# A minibinder on the helical face of a DUF2383 protein

The surface we are covering belongs to a DUF2383 domain-containing protein from Salegentibacter. It is mostly helical, with leucine, phenylalanine, methionine and tyrosine side chains set among polar and charged neighbours. A 79-residue minibinder meets it mainly through helices 1 and 3.

Target sequence: MKDSVRRLKELYILNKNLEMFYRKIREREKRLFLKSLLTRLVQEKSSFNHDIRRHLMRYTKRDPASEVKALVESRKFMPETGREKIEAVCLKMELNSYKLCQEALTKTTVGEIRATLLEHRQQMRELLENLKTMNKYVL

Starting binder: SKARREAIKALMYAHAEAVLTGKVEEMKPKIRKLTEDAHANGVPKEDMVSILGANEPKNDKTAQKVLDFIESVFDELNG

A model of the two together, with the target as the first chain:
């Protein structure tokens, strides 16, 4: 349980940082196809973060949002803005999120939490395949 | 190739515009031409559909309409 909660917190922290990053770059992005991609990423991260926050609040009796805010402010996500295309950055970040979701699944025995992680892992897998195909042709 | 990348990008942009603005019927002539261009440059239907899927929210009826049209154009060209 305690190691499972720690993994869920790490996953929540990463994915909340990603949601905020995608929102920020979406605001500045003028190219409609990238705005559309970032909109999907924001929606999926927001949905996932809502579900994980609910589980963390239920099992820790604390809202993880205040803890995440402090960590985000103390750690900057590095946008790869100069040389690396946004679609490649998105692929790298979603691969990291997928790996962390897999790690959380190895530590989680609570069925309702596992169901949440498995559902979102499948959504991430589908998105990763689409992003890999995009990067194959655009890069 | 550069021509293939530009054909893919042009279709990606037109698809996103149609989905975000909702002007699906108005955009169909442009989207058809761009789909023909992507096909002529060797882009497989399945790869183009996958690329466009990355850009679409799940269960978006407008997005599905635009994607269905693009698939139908590919099917015409491949048949």
């Amino acid at each position: 349980m305690k190691d499972s909660v720690r993994r869920l917190k790490e996953l929540y922290i990463l994915n909340k940082n990603l949601e905020m990053f995608y929102r920020k770059i979406r605001e500045r992005e003028k190219r409609l196809f990238l705005k559309s991609l970032l909109t999907r990423l924001v929606q999926e991260k927001s949905s996932f973060n809502h579900d994980i926050r609910r589980h963390l609040m239920r099992y820790t009796k604390r809202d993880p949002a205040s803890e995440v805010k402090a960590l985000v402010e103390s750690r900057k996500f590095m946008p790869e803005t100069g040389r690396e295309k946004i679609e490649a950055v998105c692929l790298k970040m979603e691969l990291n999120s997928y790996k962390l979701c897999q790690e959380a699944l190895t530590k989680t025995t609570v069925g309702e939490i596992r169901a949440t992680l498995l559902e979102h892992r499948q959504q991430m897998r589908e998105l990763l395949e689409n992003l890999k195909t995009m990067n194959k042709y655009v890069l | 190739s550069k021509a293939r990348r530009e054909a893919i990008k042009a279709l990606m942009y037109a698809h996103a515009e149609a989905v975000l603005t909702g002007k699906v019927e108005e955009m169909k002539p442009k989207i058809r031409k761009l789909t023909e261009d992507a096909h002529a440059n060797g882009v497989p239907k399945e790869d183009m559909v996958s690329i466009l899927g990355a850009n679409e929210p799940k269960n978006d009826k407008t997005a599905q309409k635009v994607l269905d049209f693009i698939e139908s154009v590919f099917d015409e060209l491949n048949g």

Every structure and binding effect here is a computed estimate, presumably a reasonable one, and none is measured. We compare each design with the current lead, the best so far.

## The two contact helices

We begin on binder helix 3, with D to Y at position 47 and A to L at position 54. The predicted outcome is a less stable complex. In the current lead, D47 hydrogen-bonds to target Y137 and rests against target T133, while A54 touches target N130. The variant has no reliable pose, and we cannot apportion the blame.

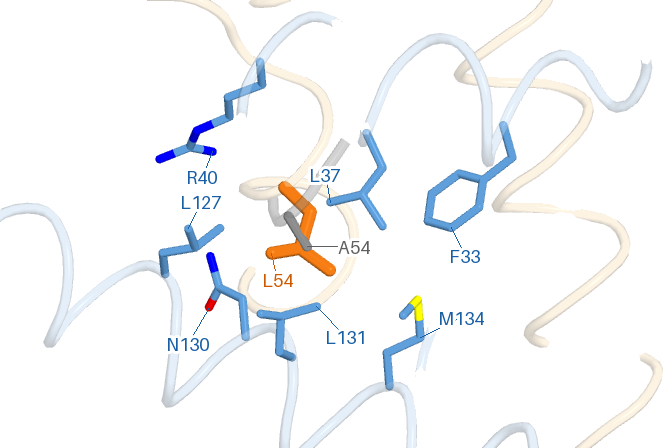
A to L at position 54 near target F33, L37, N130 and M134, with the old side chain gray, the new one orange and target residues blue. Dashes in these pictures mark polar contacts in a single prediction; the text follows the consensus of the predictions, so the two can differ.

Applied to the current lead, A to L at position 16 is neutral for predicted binding. On helix 1, the alanine lies against target L32 and F33; leucine keeps L32 and trades F33 for S36. Other contacts come and go, perhaps cancelling out, and alanine stays.

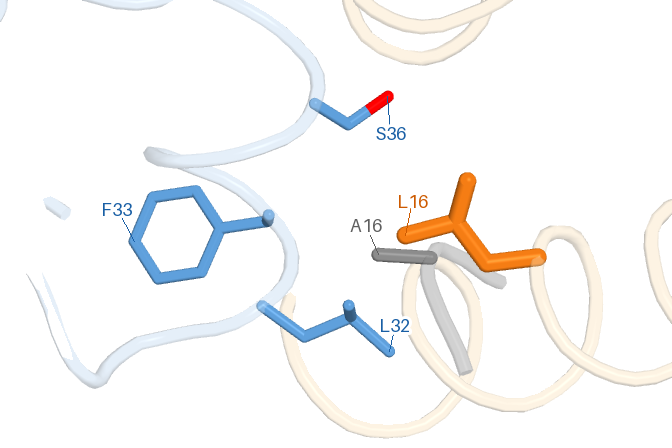
A to L at position 16, beside target L32, F33 and S36.

Together, R to A at position 5 and K to I at position 9 make a poorer predicted binder. Both original helix 1 side chains reach target V138, and the arginine also meets target Y137. Their length may matter, but the variant cannot be placed with confidence, and neither change is tested alone.

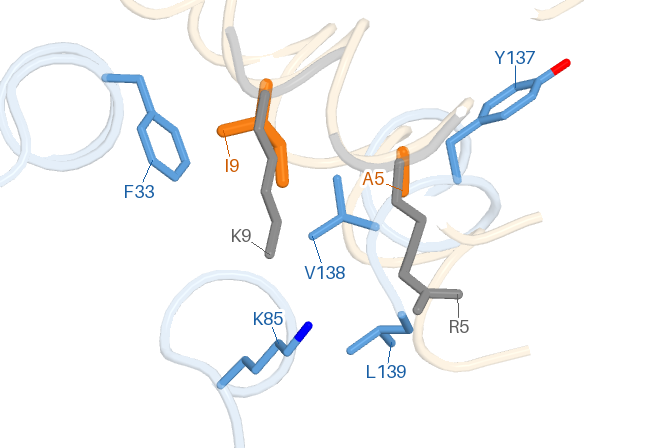
R to A at position 5 and K to I at position 9, overlaid on the earlier pose near target Y137 and V138.

The design with R to F at position 4 and D to Y at position 47 is expected to bind worse. The original residues approach target Y137 from helices 1 and 3. Two added rings might crowd that tyrosine, though there is no dependable structure to check.

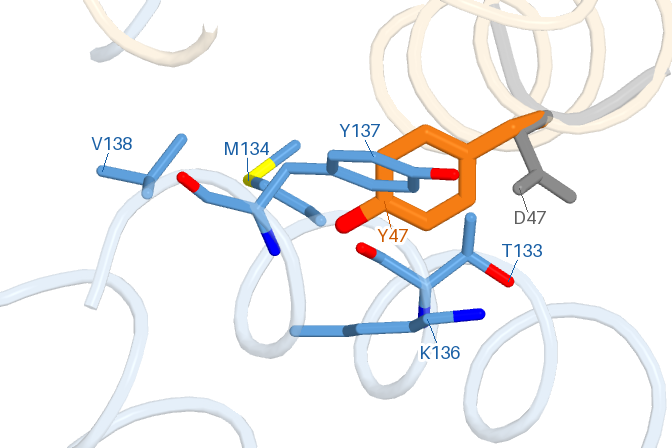
D to Y at position 47, overlaid on the earlier pose near target T133 and Y137.

D to L at position 47 is worth a look, because on its own it impairs predicted binding. The pose is uncertain, but leucine's side chain cannot supply aspartate's hydrogen bond to target Y137.

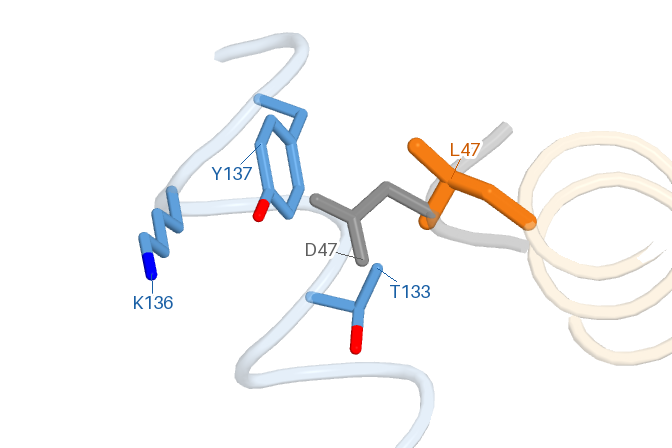
D to L at position 47, with target T133, K136 and Y137.

For D to N at position 47, the computed outcome is a destabilized complex, again with no trustworthy pose. Asparagine has about the same size and can hydrogen-bond, so we may infer that the charged carboxylate itself suits the site beside target Y137.

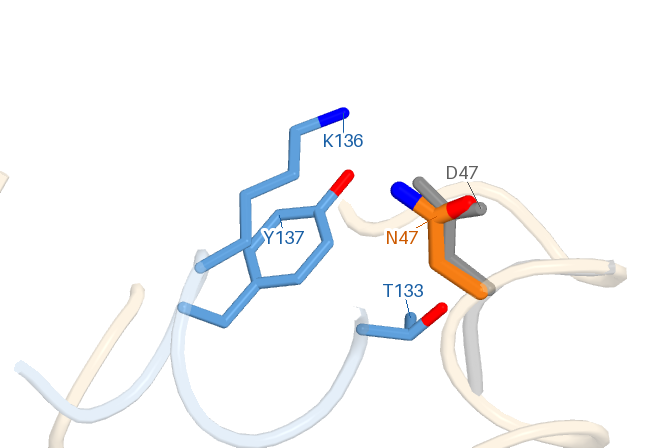
D to N at position 47, overlaid on the earlier pose near target T133, K136 and Y137.

Applying R to E at position 5 with A to E at position 54 disfavors modelled binding. One acid replaces the arginine on target Y137 and V138, the other the alanine on target N130. Either charge could be unwelcome; the geometry is too uncertain to say.

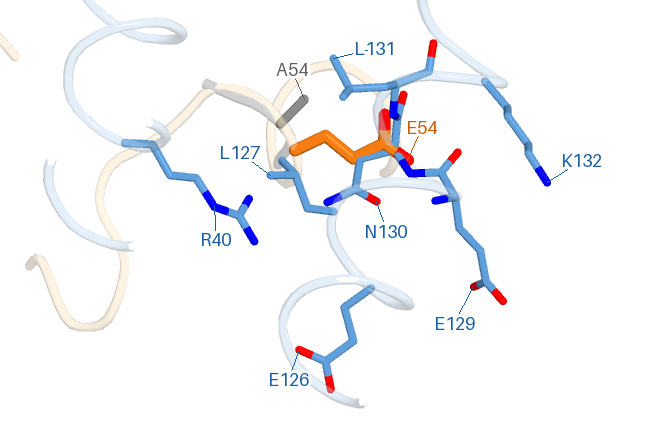
A to E at position 54, overlaid on the earlier pose near target L127, N130 and L131.

## Helix 3 and its flanking loops

Relative to the current lead, K to P at position 58 gives a poorer predicted binder. This loop lysine forms a salt bridge with target E126. Proline removes the charge and restricts the backbone, and without a credible pose either explanation remains open.

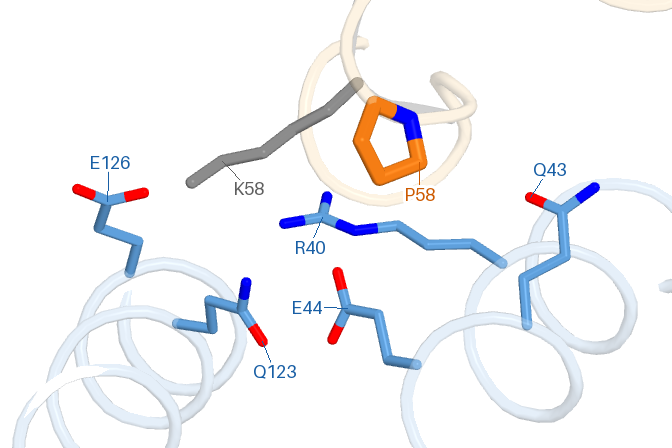
K to P at position 58, with target R40, Q43 and E126.

The variant with P to L at position 44 is predicted to bind worse, and its placement is unresolved. This loop proline only grazes target Y137, so contacts explain little; its rigidity may help position helix 3. The starting binder is still our current lead.

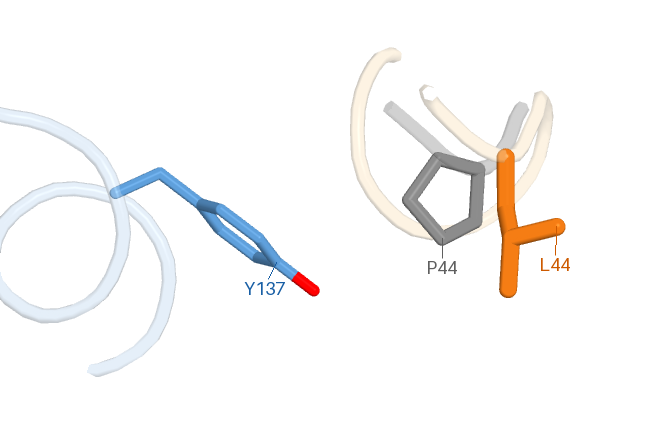
P to L at position 44, near target Y137.

G to R at position 53 with P to R at position 57 deserves a look, because the pair greatly improves predicted binding. Position 53, on helix 3, keeps its backbone hydrogen bond to target R40. Position 57, in the following loop, still only brushes target R40 and Q43, and now T39.

The clearer differences are nearby. Binder A54 gains a backbone hydrogen bond to target R40, and binder N55 settles against target S36 and L37, although binder K58 loses its salt bridge. Replacing glycine and proline may reseat this stretch of backbone, but we cannot credit either alone. Both arginines enter the current lead.

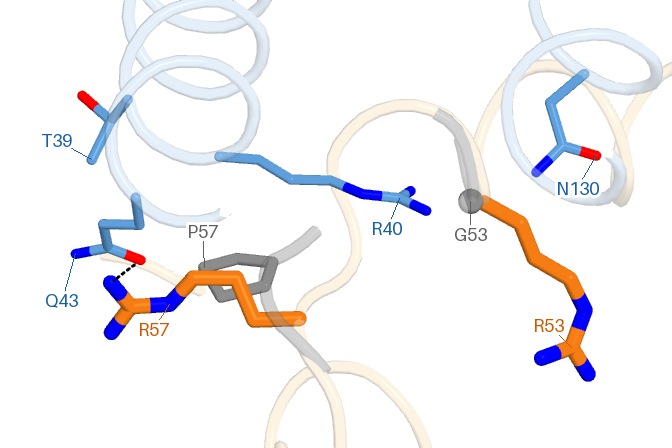
G to R at position 53 and P to R at position 57, with target T39, R40, Q43 and N130.

The modelled outcome of E to W at position 56 is a much less stable complex. This loop position keeps its backbone hydrogen bond to target R40, and tryptophan even adds contact with target S36. The contacts don't explain the drop, though losing an acid near the target's arginine may contribute.

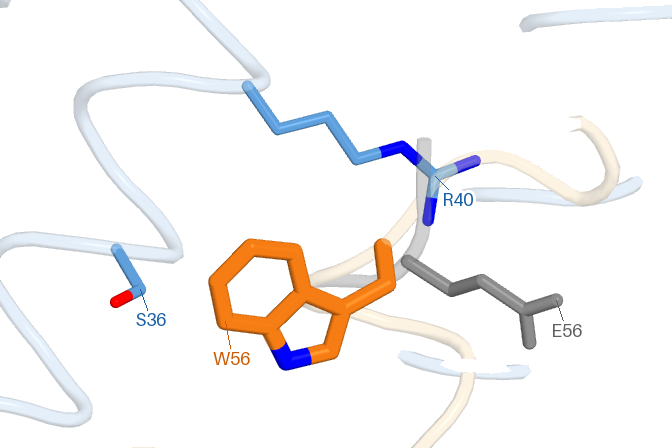
E to W at position 56, beside target S36 and R40.

Applied to the current lead, A to L at position 54 strongly favors predicted binding. The backbone bond to target R40 remains, and leucine reaches target F33, L37, N130, L131 and M134, while binder N55 gives up some packing. Leucine appears to fill a largely hydrophobic pocket, and we carry it forward. Its earlier poor showing may reflect the accompanying tyrosine at position 47, though that design also lacks the two arginines.

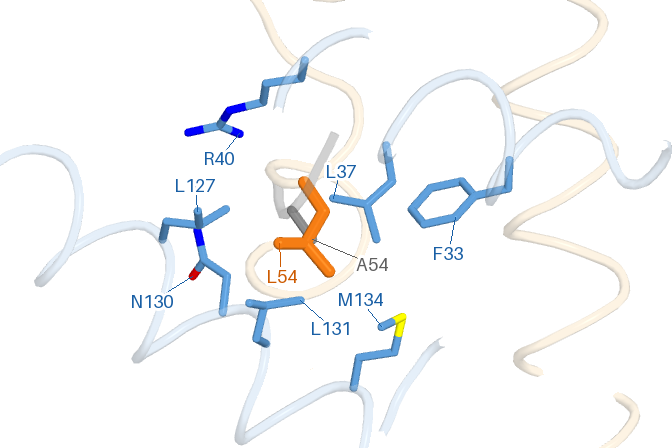
A to L at position 54, among target F33, L37, N130, L131 and M134.

Against this lead, L to W at position 54 makes a far poorer predicted binder, with no convincing pose. Tryptophan is hydrophobic too, but its rigid double ring is probably too large for the space between target F33, L37 and M134.

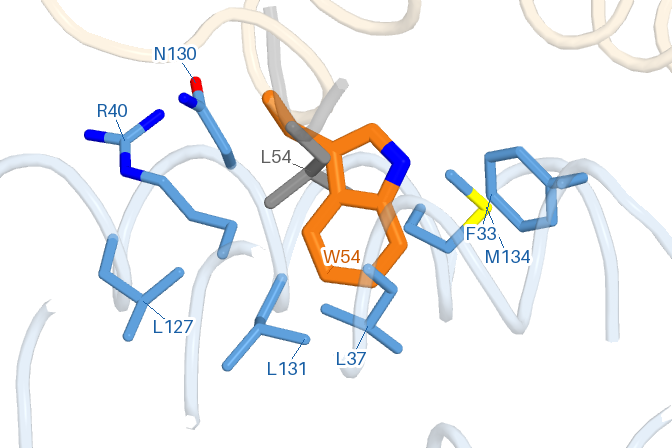
L to W at position 54, among target F33, L37, L131 and M134.

The design with N to A at position 55 is expected to bind about as well. This helix 3 position still touches target F33 but loses its hydrogen bond to target S36, and binder S50 and L54 lose hydrogen bonds too. Those bonds seem dispensable here, but with no gain, asparagine stays.

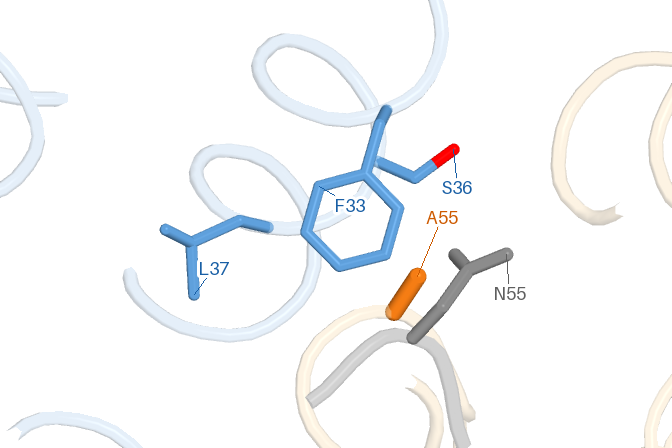
N to A at position 55, with target F33, S36 and L37.

## Helix 1 and the patch around target F33

M to R at position 12 merits a look, because it weakens computed binding. Methionine lies against target F33 and M134. Arginine keeps F33, drops M134 and forms a salt bridge with target E87, while binder R5 and K9 leave target V138. The new charge pairing apparently does not repay the disturbed packing.

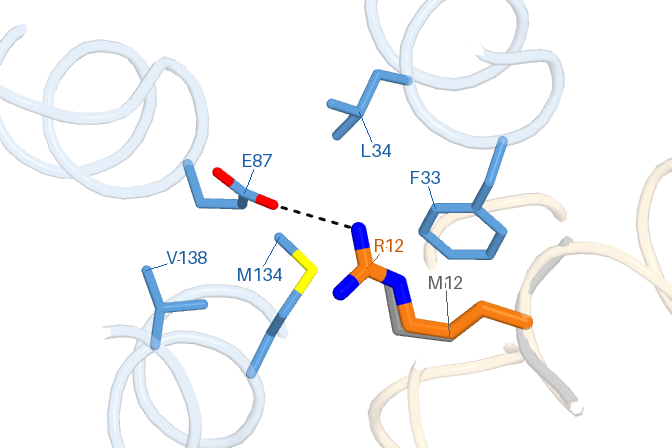
M to R at position 12, with target F33, E87 and M134.

For Y to E at position 13, the predicted outcome is a more stable complex. Tyrosine leans on target R31 and F33. Glutamate lies along target R31 and L32 and hydrogen-bonds to the backbone of L32 and F33. Those residues begin a helix, where free backbone NH groups welcome a carboxylate, so it plausibly acts as a cap. Glutamate joins the current lead.

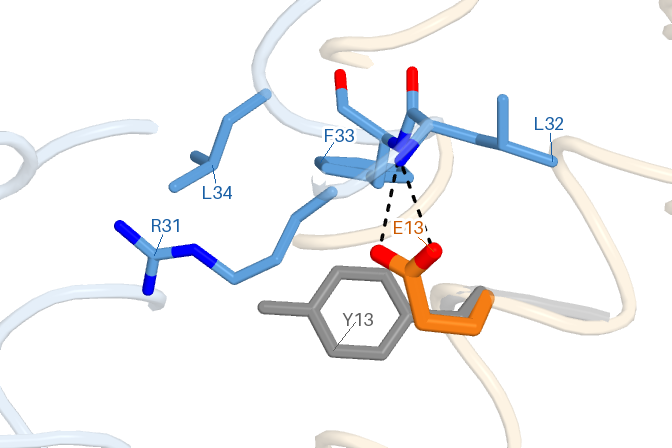
Y to E at position 13, beside target R31, L32 and F33.

Applying E to V at position 13 disfavors predicted binding. Valine only skims target L32 and F33, and its side chain cannot hydrogen-bond to their backbone, which supports the capping interpretation.

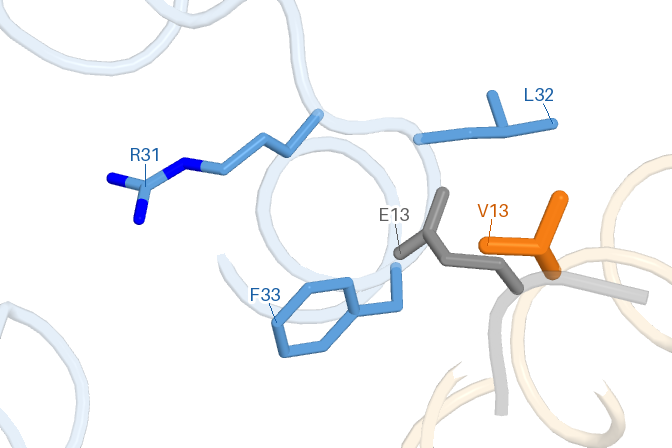
E to V at position 13, beside target R31, L32 and F33.

Relative to the current lead, H to M at position 15 gives an equivalent predicted binder. On helix 1, histidine scarcely reaches target F33 and methionine makes no lasting contact, so the position looks peripheral. Histidine stays.

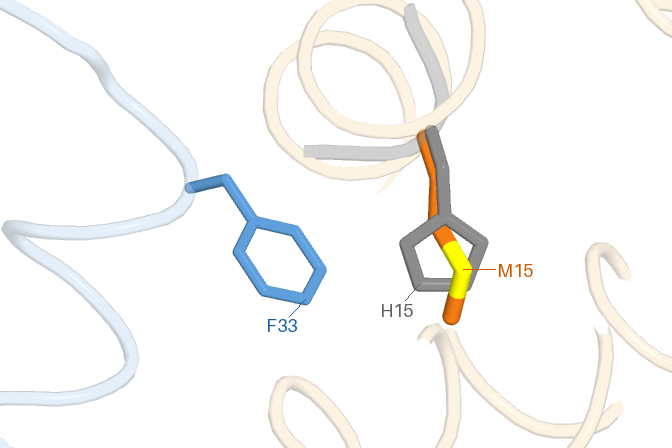
H to M at position 15, near target F33.

## The whole interface

The best design overall carries E13, R53, L54 and R57, and is predicted to bind far better than the start.

Its sequence: SKARREAIKALMEAHAEAVLTGKVEEMKPKIRKLTEDAHANGVPKEDMVSILRLNERKNDKTAQKVLDFIESVFDELNG

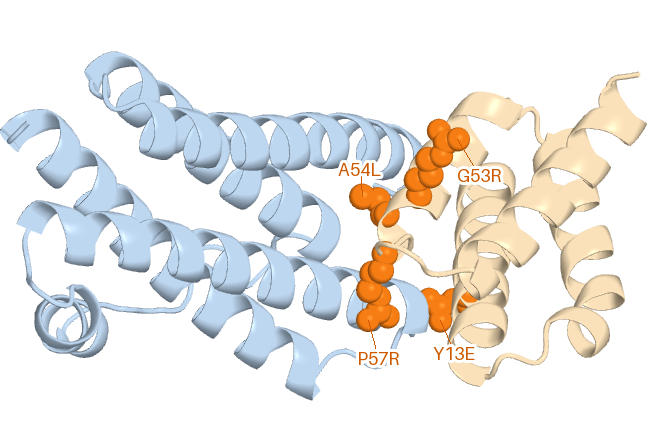
The final complex, with the target pale blue, the binder pale orange and the changed side chains as orange spheres.

So what does this target want? The predictions favor leucine at binder position 54 for the hydrophobic pocket, glutamate at 13 for the backbone of target L32 and F33, and aspartate at 47 for target Y137. Around these, they favor methionine at 12 and long side chains at 5 and 9, judged as a pair, while binder I8 and I51 supply nonpolar packing that remains untested.

Near target R40, they favor a binder backbone placed for hydrogen bonding, with arginines at 53 and 57 taken together and glutamate kept at 56. They argue against tryptophan at 54 or 56, arginine at 12, uncharged replacements at 13 or 47, and trading proline away at 44 or introducing it at 58.